Side-chain substitutions in a minibinder against phage tail tube protein

The binder covers a surface of the phage tail tube protein (TTP) made largely of loops and one face of a helix. Alanine and threonine are plentiful there, accompanied by leucines, a tyrosine and a few acidic residues. All structures and binding effects described here come from computation, and none has been measured.

Target sequence: MGSSTAAGSTIAFSAAAPATFDAAGYGALTFTEVGGVESIGTLGASTGKVDFQPLKGPREKHKGSTDYGSLQPSIALDDADAGQTLMKTAAEPDNNALYSTRVIYPSGAKRFFQSRVFGWPEDVGGADSILMAKPTVEINTKIVKVAAT

Starting binder, 64 residues: SADVEKDFEMAKAQHPKIAGRILMIFQKQFEGSGQPVPEELLKLMEEYFKKNPKEKEEAEKALQ

Modelled complex:
């Protein structure tokens, strides 16, 4: 199969931690899907670079710490949506807890991780624009990948 | 929604201060899906908030 679009992708949250941080543990959780999602964002870890310039020889470039990345989903506000309600709860300034997060691609492939939600900024545009929220979802663990069936 | 009690206990263990809100979010999820709210969830909520009446008030305010 060739490429596909992101249409049909979903993002969901759970307040429960999995018993094991793998496909089986995350698969046993019940997730609350977030409605109104226009876009999810870019998944993927990156590794920092640490330069060392010795007195003799060329500059050495070493791998530093891993950054598991972040998402900034674009979400059309819906106060009745349980997933958005859970994200707002996670986003409260005093809430430093981790939440289980699931992203499903249109193929059925899944991505699981622990995250913290940083804020619920509401974007009030012009008269003809839909009210949107653009929370930041910081990924705090390795992303567990589950293939499509 | 097979195991609401298990999901709640796992969530409460992780987030003890907002357990009441989590129960209300579960209820909101079922209501939004167009499915009836399971009787086991309603019973769980009644029992939890009977033991924790202050938390019920706090959760209602938080979700307004």
């Amino acid at each position: 199969m060739g490429s596909s679009t992101a249409a049909g992708s979903t993002i969901a949250f759970s307040a429960a931690a999995p018993a094991t941080f793998d496909a089986a543990g995350y698969g046993a959780l019940t997730f609350t899907e977030v409605g109104g999602v226009e876009s999810i964002g870019t998944l993927g870890a990156s590794t920092g670079k640490v330069d060392f310039q010795p007195l003799k020889g060329p500059r050495e470039k070493h791998k530093g710490s891993t950054d598991y990345g972040s998402l900034q989903p674009s979400i059309a506000l819906d106060d009745a949506d349980a997933g958005q309600t859970l994200m707002k709860t996670a986003a409260e300034p005093d809430n430093n807890a981790l939440y289980s997060t699931r992203v499903i691609y249109p193929s059925g492939a899944k991505r699981f991780f622990q995250s913290r939600v940083f804020g619920w900024p509401e974007d009030v545009g012009g008269a003809d624009s839909i009210l949107m929220a653009k929370p930041t979802v910081e990924i705090n663990t390795k992303i567990v990948k589950v293939a499509a069936t | 929604s097979a195991d609401v009690e298990k999901d709640f206990e796992m969530a409460k263990a992780q987030h003890p201060k907002i357990a009441g809100r989590i129960l209300m979010i579960f209820q909101k999820q079922f209501e939004g899906s167009g499915q009836p709210v399971p009787e086991e969830l309603l019973k769980l909520m009644e029992e939890y908030f009977k033991k924790n009446p202050k938390e019920k008030e706090e959760a209602e305010k938080a979700l307004q």

In the starting model, the binder's first helix lies against target Ala15, Ala16, Leu29 and Thr30. The following loop reaches target Ala97 to Tyr99, and the second helix runs past target Thr32 and the helix bearing Ala82, Thr85, Leu86 and Thr89. Each mutant is made from, and compared with, the best design so far, called the incumbent.

Mutant 1. The first substitution is isoleucine 18 to threonine, in the binder's loop, where the isoleucine only grazes target Thr89, Asn95 and Tyr99. The mutant underperforms in silico, and the starting design remains the incumbent. Thr18 does rest against target Thr89, but a smaller, more polar side chain may shield this edge of the interface less well.

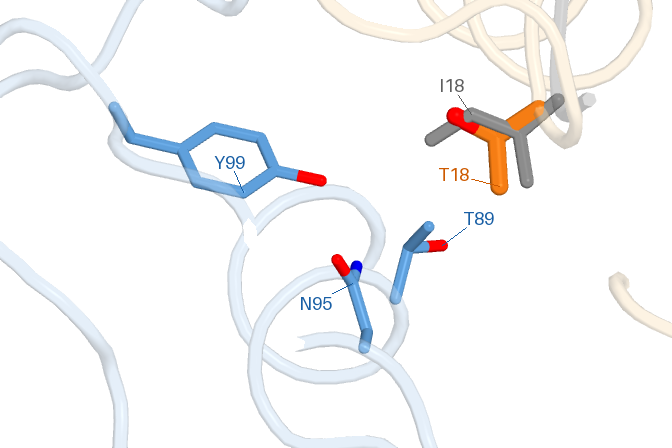
Isoleucine 18 to threonine near target Thr89, Asn95 and Tyr99, with the old side chain gray, the new one orange and target residues blue. In every panel, a dashed line is a polar contact in that particular model; the text counts only contacts that most of the models share.

Mutant 2. Binder histidine 15 is changed to lysine. From the same loop, the histidine hydrogen-bonds to the backbone of target Ala15 and Leu98 and lies against Ala15, Ala97 and Tyr99. The substitution is predicted to stabilize the complex and is kept. Lysine preserves all these contacts, while binder Gln14 gains packing and a hydrogen bond at the backbone of target Ala17, and binder Ile18 settles on target Thr89. A flexible chain ending in a charged donor probably suits the backbone carbonyls better than a rigid ring.

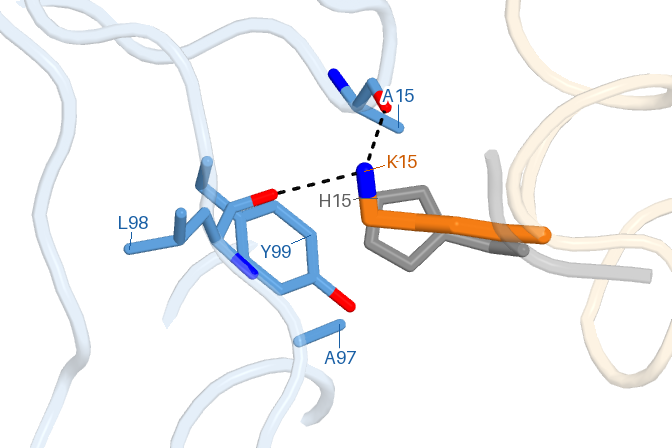
Histidine 15 to lysine, with target Ala15, Ala97, Leu98 and Tyr99.

Mutant 3. Binder lysine 15, with its hydrogen bonds to the backbone of target Ala15 and Leu98, becomes phenylalanine. The calculation strongly disfavors this mutant, so lysine stays. No reliable binding arrangement emerges. Phenylalanine has no side-chain donor, and it would presumably cover the carbonyls without satisfying them.

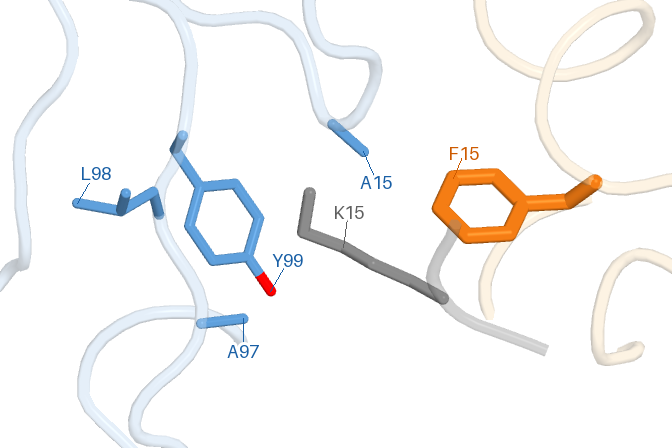
Lysine 15 to phenylalanine, overlaid on the incumbent's pose, with target Ala15, Ala97, Leu98 and Tyr99.

Mutant 4. In the binder's first helix, glutamine 14 becomes glutamate. The glutamine touches target Ala16 and Ala17 and hydrogen-bonds to the backbone of Ala17. The result is a predicted gain, giving a new incumbent. Glu14 retains the packing but loses the hydrogen bond, and binder Ile18 slips off target Thr89. These contacts do not account for the improvement.

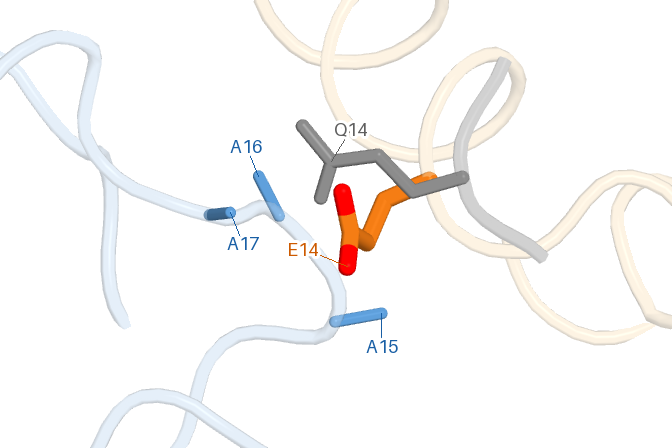
Glutamine 14 to glutamate beside target Ala15, Ala16 and Ala17.

Mutant 5. Leucine 63 to phenylalanine alters the binder's last helix, where the leucine leans on target Thr85. By the model, this mutant is less likely to bind, and it is set aside. The ring adds contact with target Ala80, and binder Met10, Ile18 and Arg21 also gain contacts. However, binder Lys28 loses both target Ala80 and its hydrogen bond to the Asp79 backbone, and binder Glu14 leaves target Ala16. The ring may displace more than it supplies in this background.

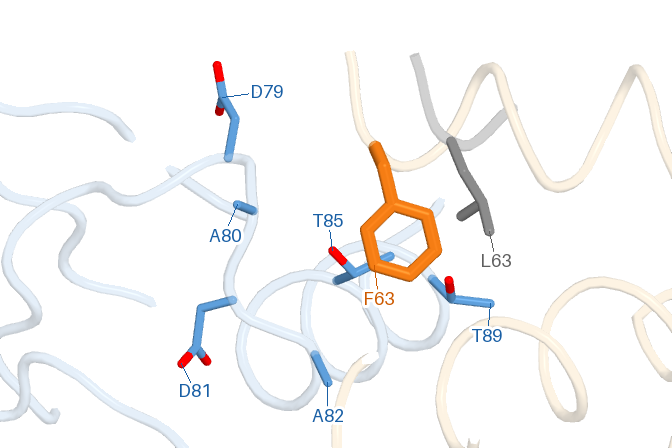
Leucine 63 to phenylalanine, with target Asp79 to Ala82, Thr85 and Thr89.

Mutant 6. Three binder substitutions come together: serine 1 to threonine, glutamate 14 to isoleucine and arginine 21 to histidine. The serine has no lasting target contact, and the glutamate lies on target Ala16 and Ala17. The arginine, in the second helix, rests on target Thr89 and forms a salt bridge with Glu92. A large predicted loss follows, and the incumbent stands. The model cannot place the binder with confidence, and the damage cannot be assigned to any one substitution.

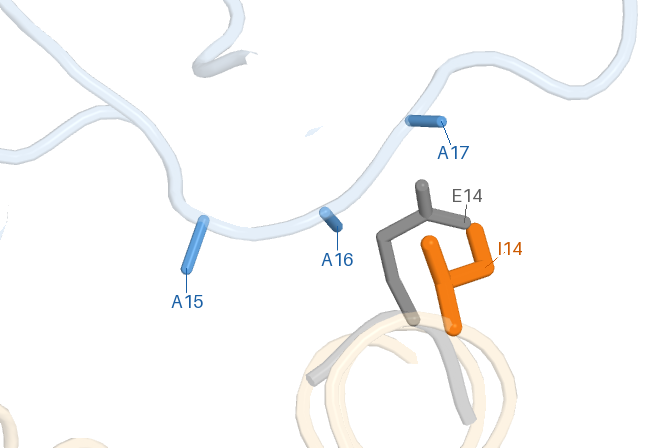
Glutamate 14 to isoleucine near target Ala15, Ala16 and Ala17.

Mutant 7. Glutamine 29 of the binder's second helix is changed to threonine. The glutamine hydrogen-bonds to target Thr32 and packs against Thr32 and Ala82. The mutant outperforms the incumbent in silico and replaces it. Thr29 keeps both interactions with target Thr32 but gives up Ala82, and the binder shifts. Binder Asp7 now lies against target Ala16 and Leu29, trading its earlier contacts with Thr30 for a hydrogen bond to that residue's backbone, while binder Glu14 leaves target Ala16. The shorter side chain plausibly allows a better seating of the helices.

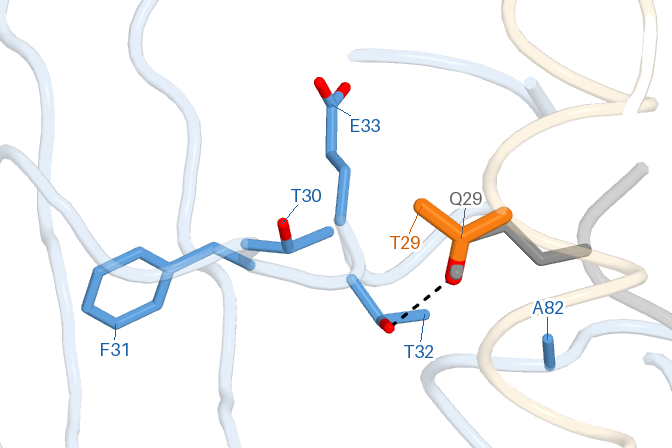
Glutamine 29 to threonine, with target Thr30 to Glu33 and Ala82.

Mutant 8. Binder isoleucine 25, which sits in the second helix against target Thr32 and Leu86, becomes leucine. This is predicted to destabilize the complex severely, and isoleucine is retained. The mutant has no dependable pose. Because the two residues are isomers, shape is the likely cause: leucine branches one carbon farther from the backbone.

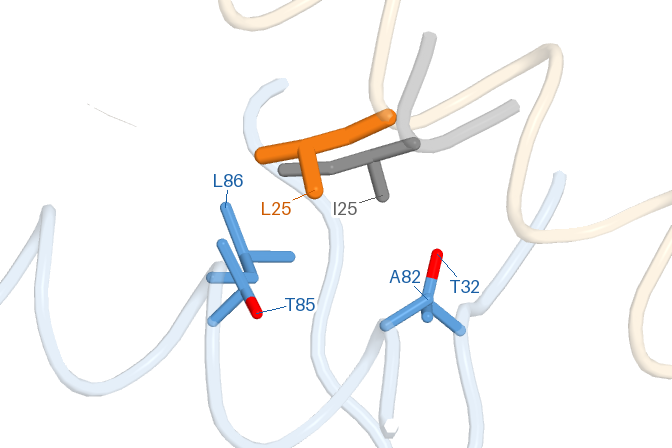
Isoleucine 25 to leucine among target Thr32, Ala82, Thr85 and Leu86.

Mutant 9. The binder receives methionine 10 to alanine, lysine 15 to valine and phenylalanine 26 to asparagine. The methionine brushes target Ala16, Ala17 and Pro18, the lysine bonds to the backbone of target Ala15 and Leu98, and the phenylalanine covers target Thr30. The combination underperforms badly in silico and is discarded. No convincing complex is modelled. Removing the lysine's donor is a plausible cause, but hydrophobic surface is also lost at the other two positions, and the effects cannot be separated.

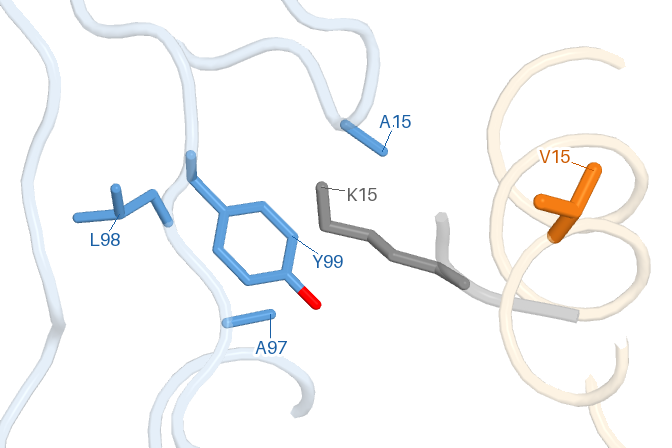
Lysine 15 to valine, overlaid on the incumbent's pose, with target Ala15, Ala97, Leu98 and Tyr99.

Mutant 10. Binder lysine 15 alone is changed to tryptophan, at its site against target Ala15 and Ala97 to Tyr99. The model makes this mutant far less likely to bind, leaving the incumbent in place. Its position on the target is uncertain. Tryptophan carries a donor, but the bulky ring probably cannot present it to the backbone as lysine and histidine do.

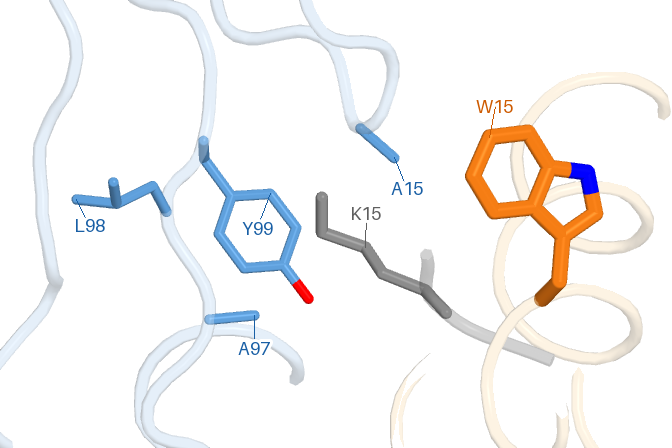
Lysine 15 to tryptophan, overlaid on the incumbent's pose, with target Ala15, Ala97, Leu98 and Tyr99.

Mutant 11. Isoleucine 25 to valine shortens the binder side chain that touches target Thr32 and Leu86. The calculation rates the two designs about equally, and the incumbent is unchanged. Val25 keeps target Thr32 but loses Leu86, while the backbone of binder Ala62 gains a hydrogen bond to target Thr85. Valine shares isoleucine's branch at the beta carbon, which may explain why it is tolerated when leucine is not.

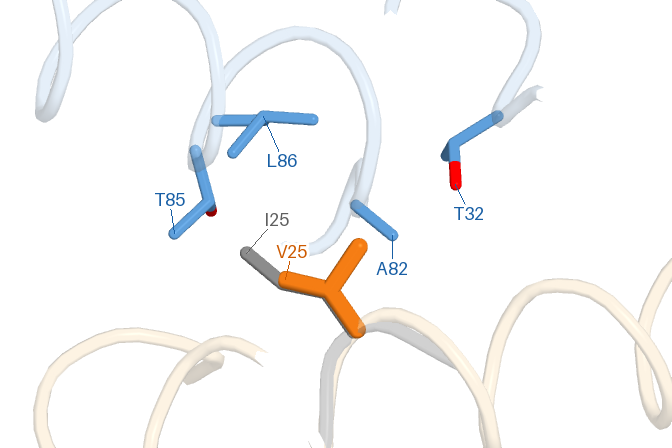
Isoleucine 25 to valine, with target Thr32, Ala82, Thr85 and Leu86.

Mutant 12. Binder threonine 29, which touches and hydrogen-bonds to target Thr32, becomes serine. The predicted loss is large, so threonine stays. Ser29 makes only glancing contact with target Thr32 and Ala82, and the hydrogen bond disappears. Binder Ile25 and Phe26 lose target Thr32 and Thr30, respectively. Binder Asp7 moves from target Ala16 back toward Thr30, and binder Met10 reaches target Leu29. Threonine's methyl group probably supplies packing and orients the hydroxyl, so a small polar residue alone is not enough.

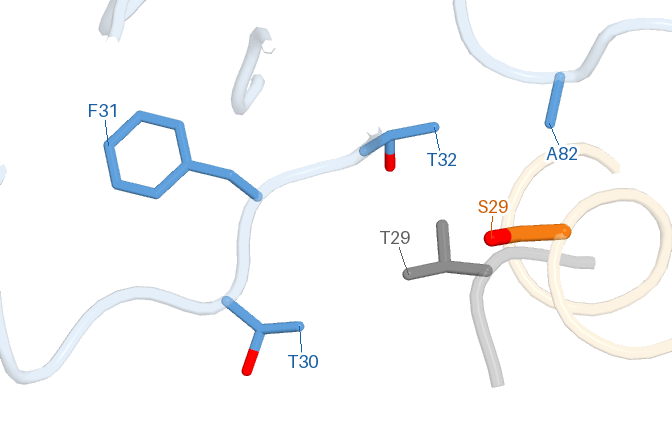
Threonine 29 to serine, with target Thr30, Phe31, Thr32 and Ala82.

Mutant 13. Near the binder's amino terminus, aspartate 3, which scarcely reaches target Ala28, is changed to alanine. Predicted binding is essentially unchanged, and the substitution is not carried forward. Alanine is equally marginal against target Ala28, suggesting that this position contributes little.

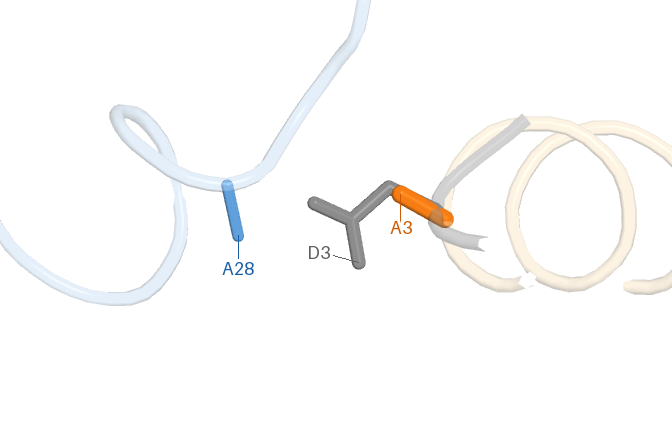
Aspartate 3 to alanine near target Ala28.

Mutant 14. Binder arginine 21 becomes methionine. The arginine packs against and hydrogen-bonds to target Thr89, besides pairing with Glu92. The mutant performs about as well in silico, and the incumbent remains. Met21 preserves the packing but neither polar interaction, and binder Thr29 loses its packing on target Thr32. The long nonpolar stem may be what counts here, since exposed salt bridges often add little in competition with water.

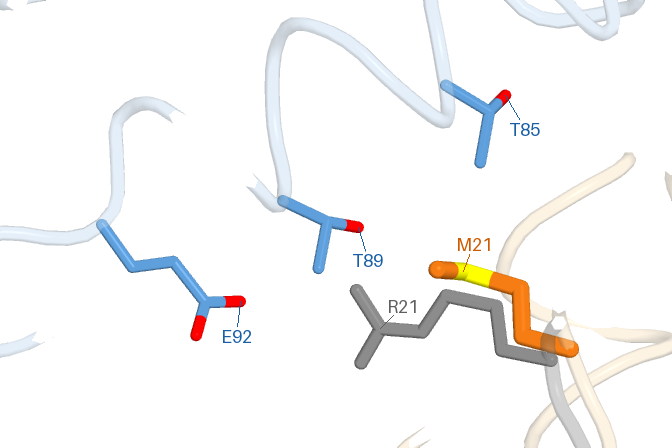
Arginine 21 to methionine, with target Thr85, Thr89 and Glu92.

Mutant 15. Isoleucine 25 to tryptophan enlarges the binder side chain facing target Thr32 and Leu86. It is heavily disfavored by the calculation and is not adopted. The model finds no settled way to dock it. The indole is probably too large for a site that accepts only compact, beta-branched residues among those tried.

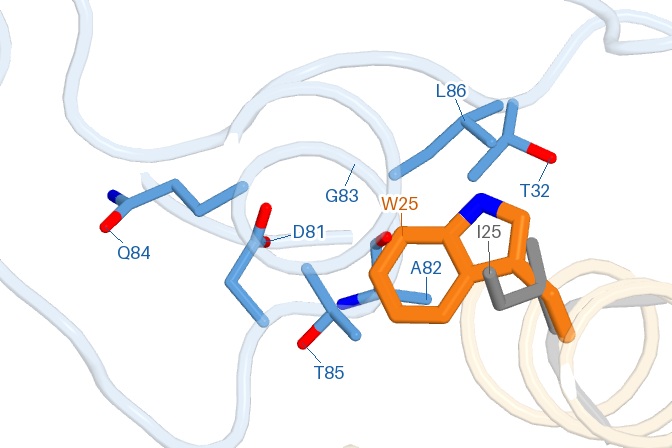
Isoleucine 25 to tryptophan, overlaid on the incumbent's pose, with target Thr32 and Asp81 to Leu86.

Mutant 16. The binder takes isoleucine 18 to leucine, glutamine 27 to lysine and leucine 63 to phenylalanine. The isoleucine touches target Thr89, the glutamine has no persistent target contact, and the leucine rests on target Thr85. Together they are predicted to stabilize the complex, and all are kept. Leu18 still meets target Thr89, Lys27 stays out of the interface, and Phe63 spreads across target Ala80, Ala82 and Thr85. Phenylalanine was disfavored in mutant 5, so the intervening shift in pose or the accompanying substitutions may matter. None of the three can be credited individually.

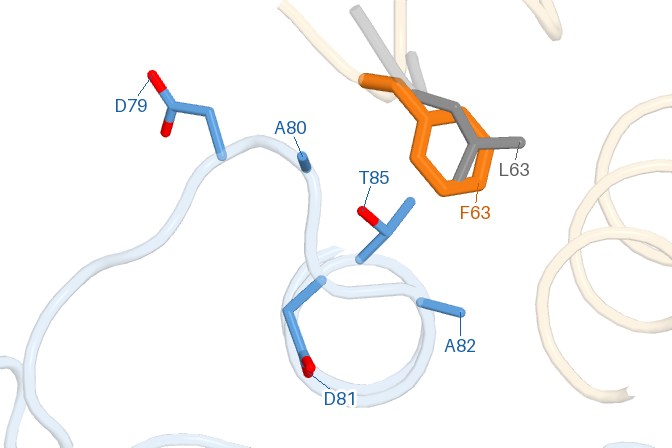
Leucine 63 to phenylalanine, with target Asp79 to Ala82 and Thr85.

Mutant 16 is the best design overall and far outperforms the start in silico, with a confidently modelled interface. It carries Glu14, Lys15, Leu18, Lys27, Thr29 and Phe63.

Final sequence: SADVEKDFEMAKAEKPKLAGRILMIFKKTFEGSGQPVPEELLKLMEEYFKKNPKEKEEAEKAFQ

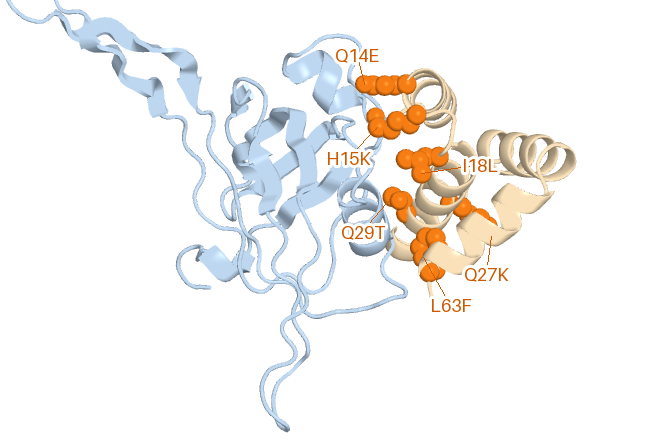
The final complex, with the target pale blue, the binder pale orange and side chains that differ from the start as orange spheres.

The predictions favor close fit at three binder positions. Position 15 calls for a slender donor, best of all lysine among those tried, to reach the backbone of target Ala15 and Leu98. Position 25 calls for isoleucine or valine against target Thr32, and position 29 for threonine, which both touches and hydrogen-bonds to that residue.

Around these, the preferred design has Asp7 bonding to the backbone of target Thr30, Phe26 and Phe30 covering that threonine, and Ala11 and Ile22 against target Ala15. The calculations favor an aliphatic residue at binder position 18 and accept arginine or methionine at 21, both facing target Thr89. They prefer glutamate to glutamine at 14, while the value of phenylalanine at 63 appears to depend on context. The binder substitutions they argue against are phenylalanine or tryptophan at 15, threonine at 18, leucine or tryptophan at 25, and serine at 29.